An exposed phenylalanine, with glutamates nearby, marks this site on ClpS, the bacterial adaptor of the ATP-dependent Clp protease. An 89-residue minibinder was modelled against it, making contact mainly through its second and third helices. All structures and binding effects here were computed, not measured in a laboratory.

Target sequence: MPEAPDVQKIERPTESPSRETEESLDEPWHVILYNDEIHTFDEVIGQLIKATGCSRGRAEDLAWTVHTKGKAEVFSGTFEECLRVEGVLAEIGLVTEIRG

Starting binder: DEDIEEVIRGLRSLIRALSKSKSKMDKRIVKYLKMLLKIFRAFVRTRSERIGNIMILLIEVLILGARDDPEVQRELRRIKRLIKRVIAR

Each variant was made from the template, meaning the best design so far. Residues belong to the binder unless labelled as ClpS or target residues.

## Variant 1: positions 48 and 57

Mutating Ser48 to Ala and Leu57 to Asp greatly lowered predicted affinity relative to the start. Ala48 lost serine's hydrogen bond to target Glu22. Leu57 had rested against target Glu80, Leu83 and Arg84, whereas Asp reached only the leucine. A carboxylate probably suited that greasy neighbour poorly, though either mutation could have been responsible.

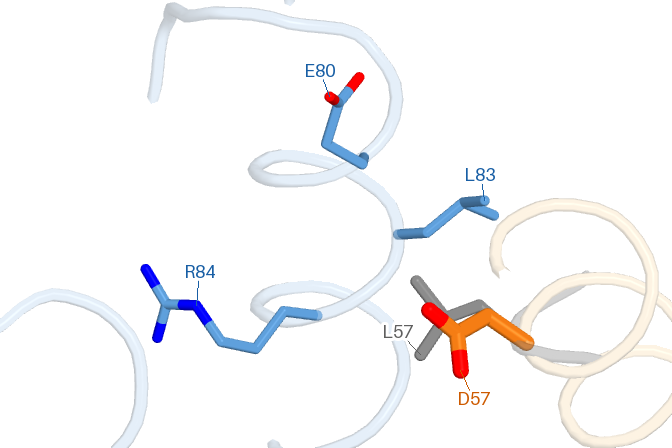
Leu57 to Asp, with the old side chain gray, the new one orange, and target Glu80, Leu83 and Arg84 blue. Each close-up shows one of several predicted models, with close polar atoms joined by dashes; the text goes by what most predictions agree on, which may be fewer bonds.

## Variant 2: positions 32, 45, 54 and 58

Tyr32 to Phe, Arg45 to Ala, Ile54 to Val and Leu58 to Ile made modelled binding much weaker. The binder sat differently, without the hydrogen bonds from Tyr32 to target Glu86 and Ile98 or from Arg45 to target Glu15. Val54 touched only target Phe79, and position 58 shifted there from target Leu83.

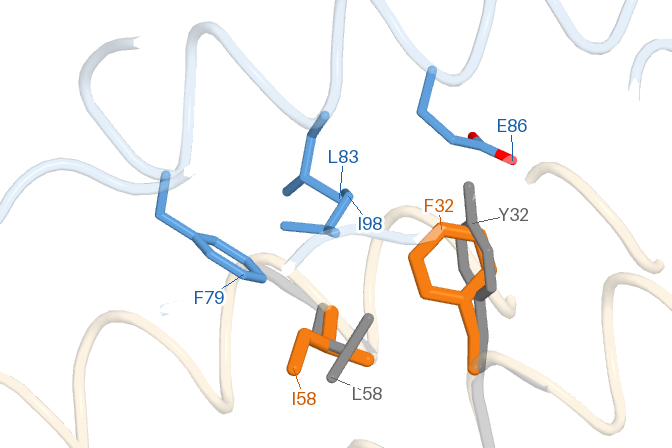
Tyr32 to Phe and Leu58 to Ile near target Phe79, Leu83, Glu86 and Ile98, with the old binder overlaid on the new pose.

## Variant 3: position 28

With Arg28 to Pro, binding was expected to be far weaker than the template's. Arginine had hydrogen-bonded to the backbone of target Thr96 and leaned on target Glu97. Proline did neither and, lacking a backbone NH, may also have distorted the second helix.

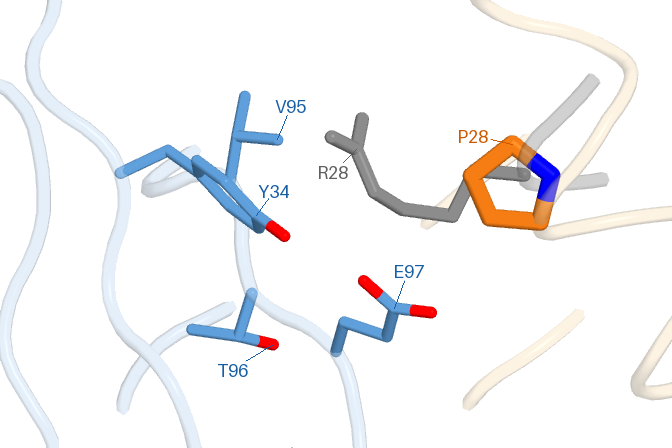
Arg28 to Pro near target Tyr34, Val95, Thr96 and Glu97.

## Variant 4: position 35

Met35 to Arg was predicted to leave the binder much less able to bind. Both side chains contacted target Phe79, but Lys31 lost its hydrogen bond to the backbone of target Ile98. Burying a charge in this hydrophobic patch was probably costly.

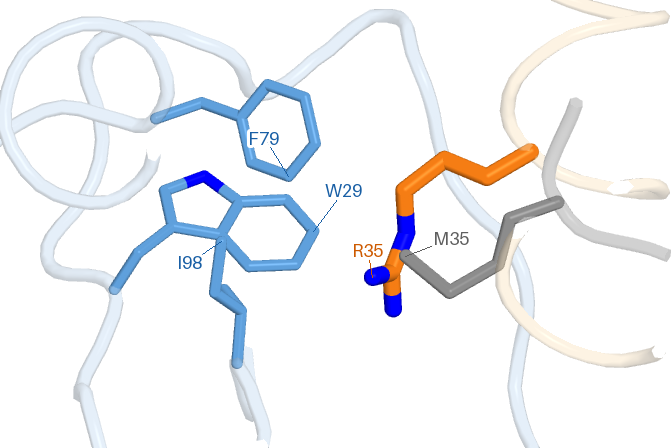
Met35 to Arg near target Trp29, Phe79 and Ile98.

## Variant 5: positions 28, 35, 50 and 51

Next came Arg28 to Asn, Met35 to Arg, Arg50 to Tyr and Ile51 to Val. Computed affinity fell sharply. The binder could not be placed reliably, so there were no new contacts to interpret, although Arg35 had already been harmful alone.

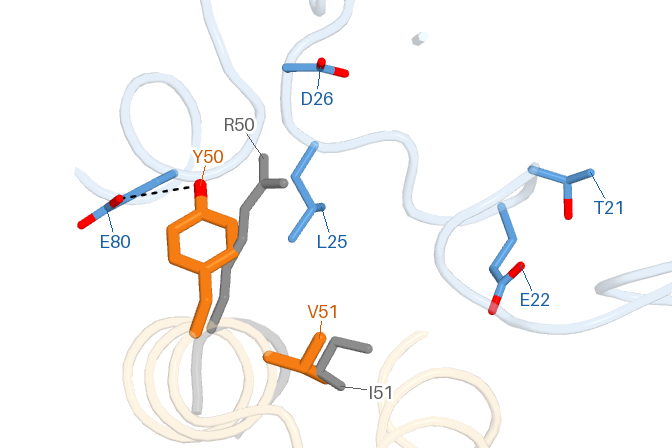
Arg50 to Tyr and Ile51 to Val with target Glu22, Leu25, Asp26 and Glu80.

## Variant 6: positions 32 and 51

Tyr32 to His and Ile51 to Leu made predicted binding stronger. His32 kept the hydrogen bond to target Glu86 and nestled against target Ile98 instead of bonding to its backbone. Leu51 stayed against target Glu22. Met25, Met35 and Lys38 gained contacts with target Val95, Trp29 and Thr21 respectively, while the third helix lost some packing. The smaller ring perhaps let the second helix settle closer, but neither mutation was tested alone. Both entered the template.

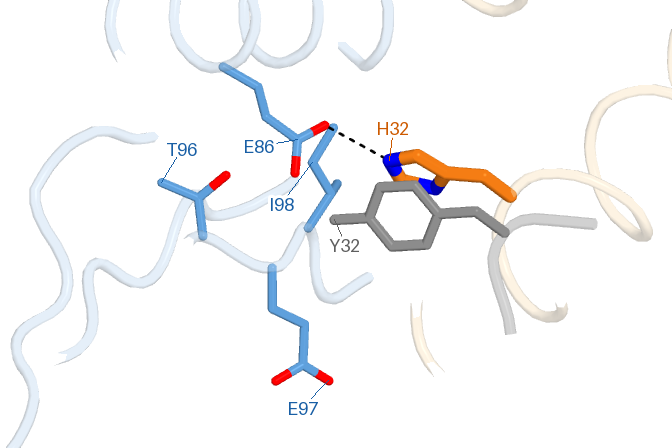
Tyr32 to His near target Glu86, Thr96, Glu97 and Ile98.

## Variant 7: positions 27 and 89

For Lys27 to Gln with Arg89 to Gln, expected binding was on par with the template's. Neither position engaged ClpS steadily before or after, and the mutations were not kept.

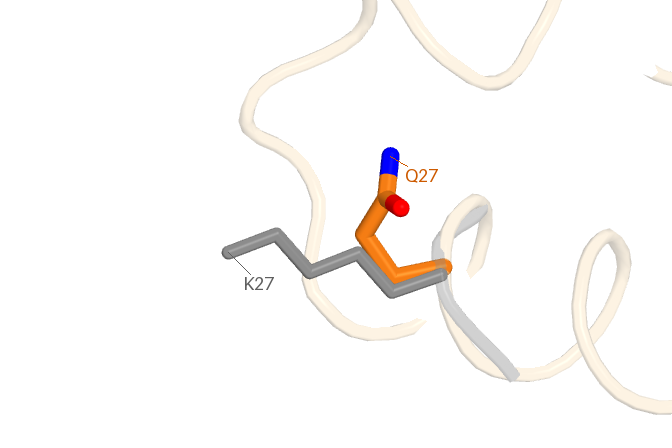
Lys27 to Gln, with no target residue close enough to draw.

## Variant 8: position 42

Ala42 to Met left the modelled binder about as able to bind. Methionine lay against target Ser18 and Thr21 as alanine had, so a flexible chain apparently fitted. His32 lost its packing against target Ile98, and Arg45 a hydrogen bond to target Ser18. The template kept Ala42.

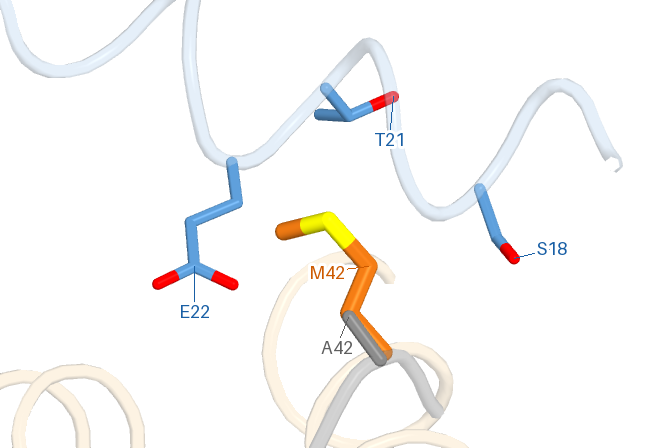
Ala42 to Met near target Ser18, Thr21 and Glu22.

## Variant 9: positions 32 and 42

Combining His32 to Tyr with Ala42 to Arg lowered predicted affinity. Tyrosine recovered its bond to the backbone of target Ile98, but Arg42 gave up alanine's contacts with target Ser18 and Thr21, and Lys38 and Arg45 also let go of that helix. The two mutations' effects could not be separated.

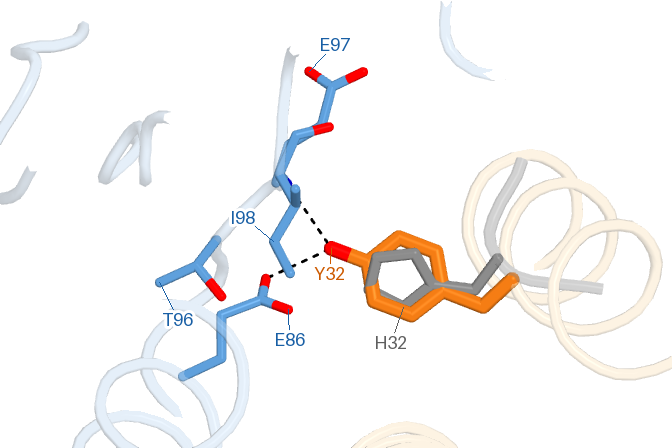
His32 to Tyr near target Glu86, Thr96, Glu97 and Ile98.

## Variant 10: positions 32, 45, 48 and 50

His32 to Ile, Arg45 to Thr, Ser48 to Arg and Arg50 to Ile made computed binding far weaker. No trustworthy arrangement of the complex emerged. All four original residues had hydrogen-bonded to ClpS, so perhaps too many polar anchors went at once.

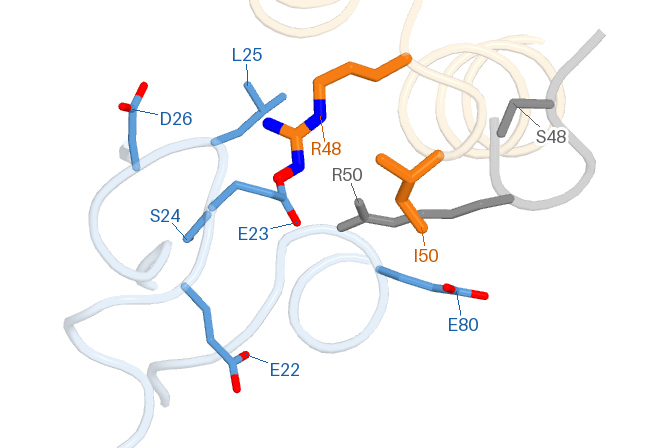
Arg50 to Ile and Ser48 to Arg with target Glu22, Leu25, Asp26 and Glu80.

## Variant 11: positions 42 and 67

With Ala42 to Ile and Arg67 to Lys, binding was expected to be much weaker. Ile42 only grazed target Thr21, and Lys67 lost arginine's hydrogen bond to the backbone of target Ala90. Since methionine had been tolerated at 42, any penalty there probably came from branching rather than size.

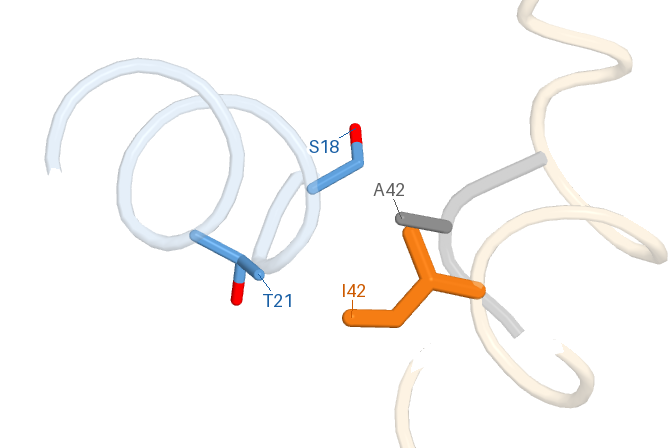
Ala42 to Ile near target Ser18 and Thr21.

## Variant 12: position 48

Ser48 to His was predicted to leave the binder roughly as able to bind. From its loop, histidine preserved the hydrogen bond to target Glu22 and took over Arg50's packing there, suggesting that either donor would serve. Ser48 stayed.

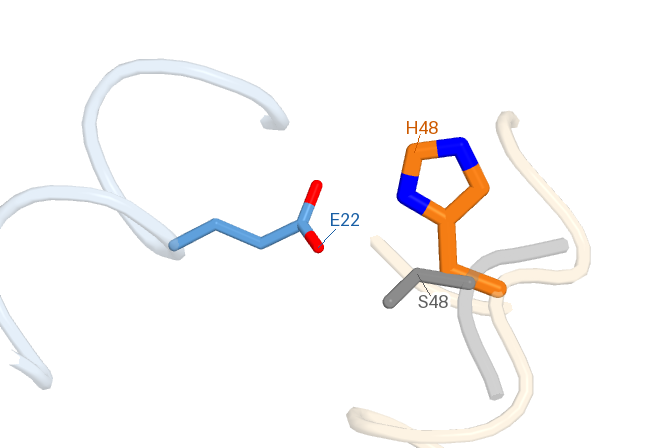
Ser48 to His beside target Glu22.

## Variant 13: positions 4, 12, 25 and 45

This variant carried Ile4 to Val, Arg12 to Glu, Met25 to Gln and Arg45 to Val. Predicted affinity rose, and all four joined the template. Val45 replaced a hydrogen bond to target Ser18 with packing, Gln25 lost methionine's contact with target Val95, and positions 4 and 12 remained off the interface. Compact valine may have suited the target helix, but the contacts did not clearly explain the gain.

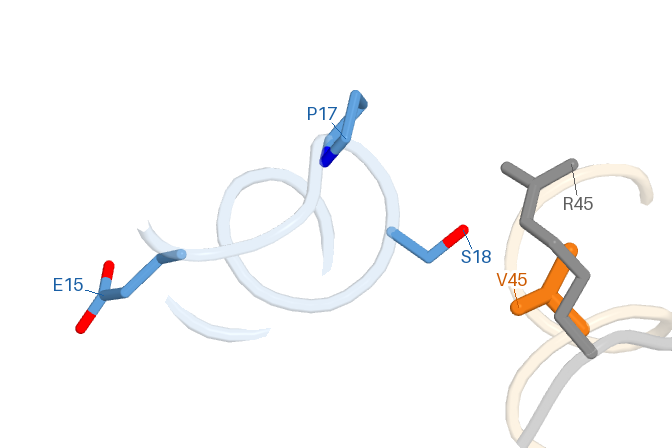
Arg45 to Val near target Glu15, Pro17 and Ser18.

## Variant 14: positions 31, 38, 51 and 58

Lys31 to Arg, Lys38 to Asn, Leu51 to His and Leu58 to Phe made modelled binding weaker. Arg31 kept the salt bridge to target Glu97, but lost the backbone bond to target Ile98 and approached the like charge of target Arg99. Asn38 and His51 gave up packing against target Thr21 and Glu22, while Phe58 kept leucine's partners. His32 also lost its bond to target Glu86, leaving several plausible causes.

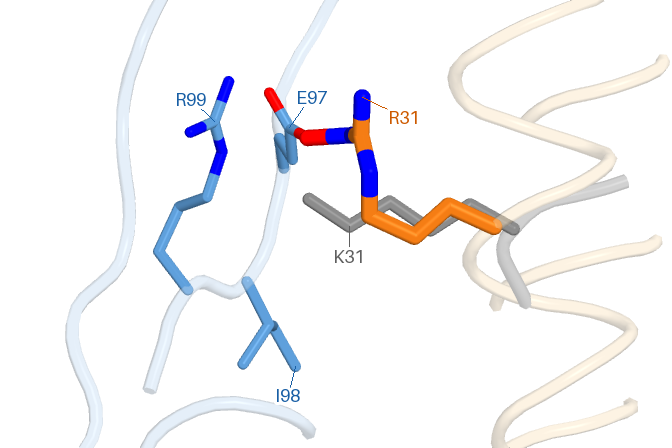
Lys31 to Arg near target Glu97, Ile98 and Arg99.

## Variant 15: positions 57 and 61

For Leu57 to Phe with Val61 to Ala, expected binding was far below the template's. Phe57 still met target Leu83 and Arg84, but Ala61 no longer reached target Glu86, and Leu64 and Arg67 both released target Ala90. Adding bulk on one turn and removing it on the next may have tilted the third helix.

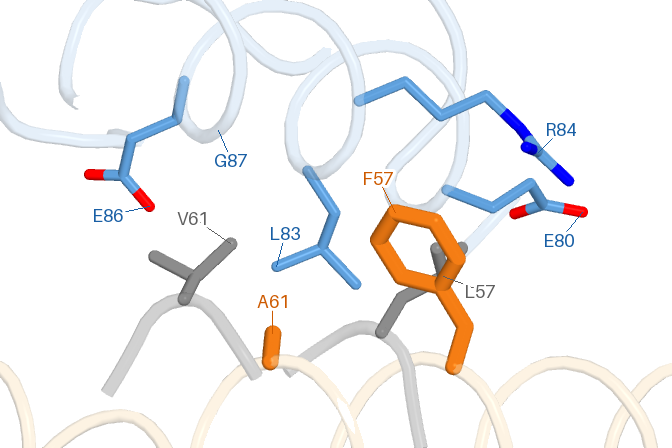
Leu57 to Phe and Val61 to Ala near target Leu83, Arg84, Glu86 and Gly87.

## Variant 16: position 64

Leu64 to Pro was predicted to leave the binder less able to bind. Leucine's contact with target Ala90 disappeared, along with Arg67's hydrogen bond to that residue. Proline plausibly disturbed the end of the third helix.

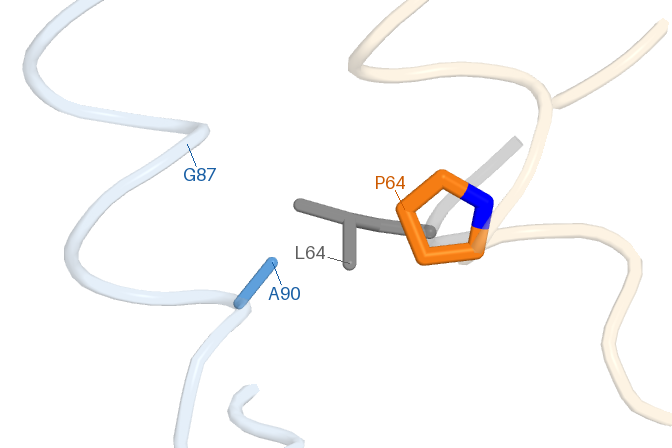
Leu64 to Pro near target Gly87 and Ala90.

## Variant 17: positions 39, 41, 51 and 58

Together, Ile39 to Leu, Arg41 to Lys, Leu51 to Arg and Leu58 to Tyr greatly lowered computed affinity. Positions 39 and 58 kept their hydrophobic partners, and 41 had been marginal anyway. Arg51 lost leucine's contact with target Glu22, Ser48 lost its bond there, and Lys38 and Ala42 came off target Thr21. That suggested a loosened hold on this target helix, without singling out one mutation.

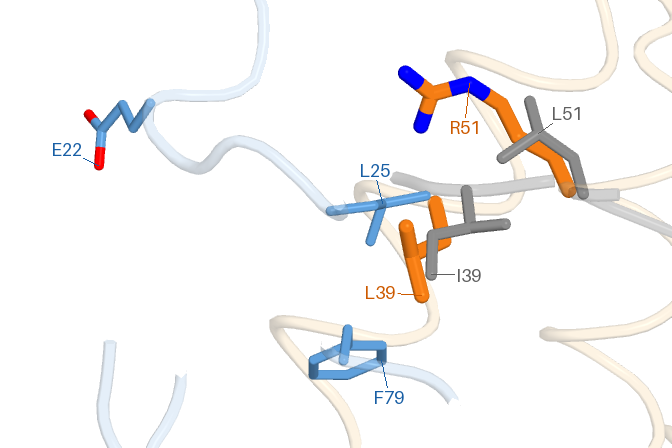
Ile39 to Leu and Leu51 to Arg near target Glu22, Leu25 and Phe79.

## Variant 18: position 50

Arg50 to His made no real difference to predicted binding. Arginine had formed salt bridges with target Asp26 and Glu80 and bonded to the backbone of target Glu22, while histidine merely brushed them. Those bridges may have been worth little, as is common where water competes. The template retained Arg50.

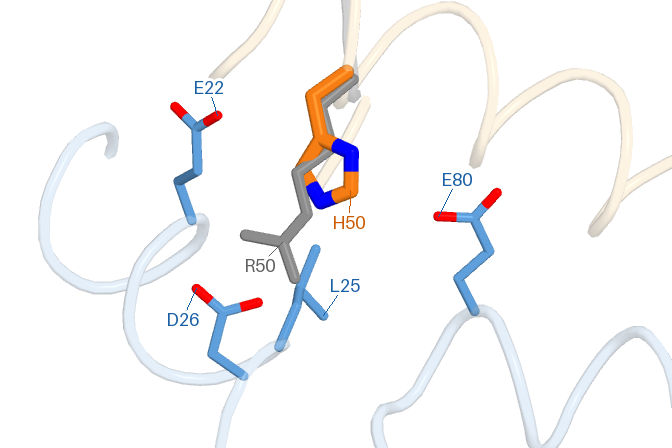
Arg50 to His near target Glu22, Leu25, Asp26 and Glu80.

## Variant 19: position 65

With Gly65 to Lys, binding was expected to be stronger than the template's. Glycine had made no lasting contact, whereas lysine lay along target Glu86, formed a salt bridge with it, and hydrogen-bonded to both backbone and side chain of target Thr96. These additions probably explained the gain, though replacing glycine may also have steadied the helix. The mutation was kept.

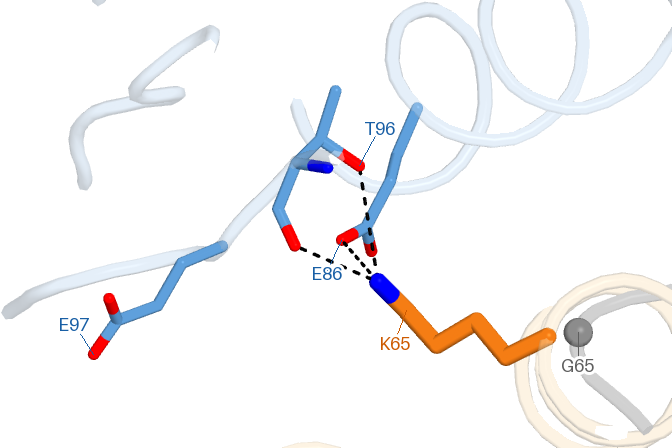
Gly65 to Lys near target Glu86, Thr96 and Glu97.

## The resulting design

Variant 19 was the best overall, with predicted binding far stronger than the start's. It carried Ile4 to Val, Arg12 to Glu, Met25 to Gln, Tyr32 to His, Arg45 to Val, Ile51 to Leu and Gly65 to Lys.

Final binder: DEDVEEVIRGLESLIRALSKSKSKQDKRIVKHLKMLLKIFRAFVVTRSERLGNIMILLIEVLILKARDDPEVQRELRRIKRLIKRVIAR

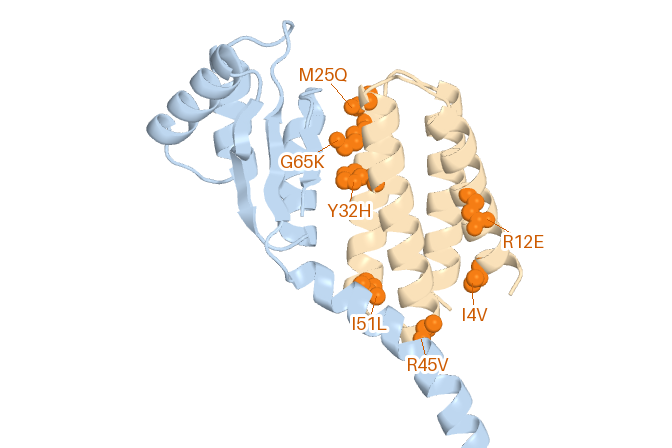
The final complex, with ClpS pale blue, the binder pale orange and the mutated side chains as orange spheres.

The predictions favored a hydrophobic centre, with Met35, Ile39, Ile54, Leu57 and Leu58 covering target Leu25, Trp29, Phe79 and Leu83. Beside it they favored hydrogen-bond donors and positive charge: His32 and Lys65 at target Glu86, and Lys31 at target Glu97 and Ile98. Of the gains, only that of Lys65 was isolated.

At the edges, the favored designs held Ala42, Val45, Leu51 and a donor at 48 against the target helix around Ser18 to Glu22, with Val61 against target Glu86, and Leu64 and Arg67 at target Ala90. Met42, His48 and His50 were each tolerated.

The clearest things to avoid in the models were proline at 28 or 64 and arginine at 35. Aspartate at 57, isoleucine or arginine at 42, histidine or arginine at 51, and Phe57 paired with Ala61 were also disfavored, though each was seen only in combination.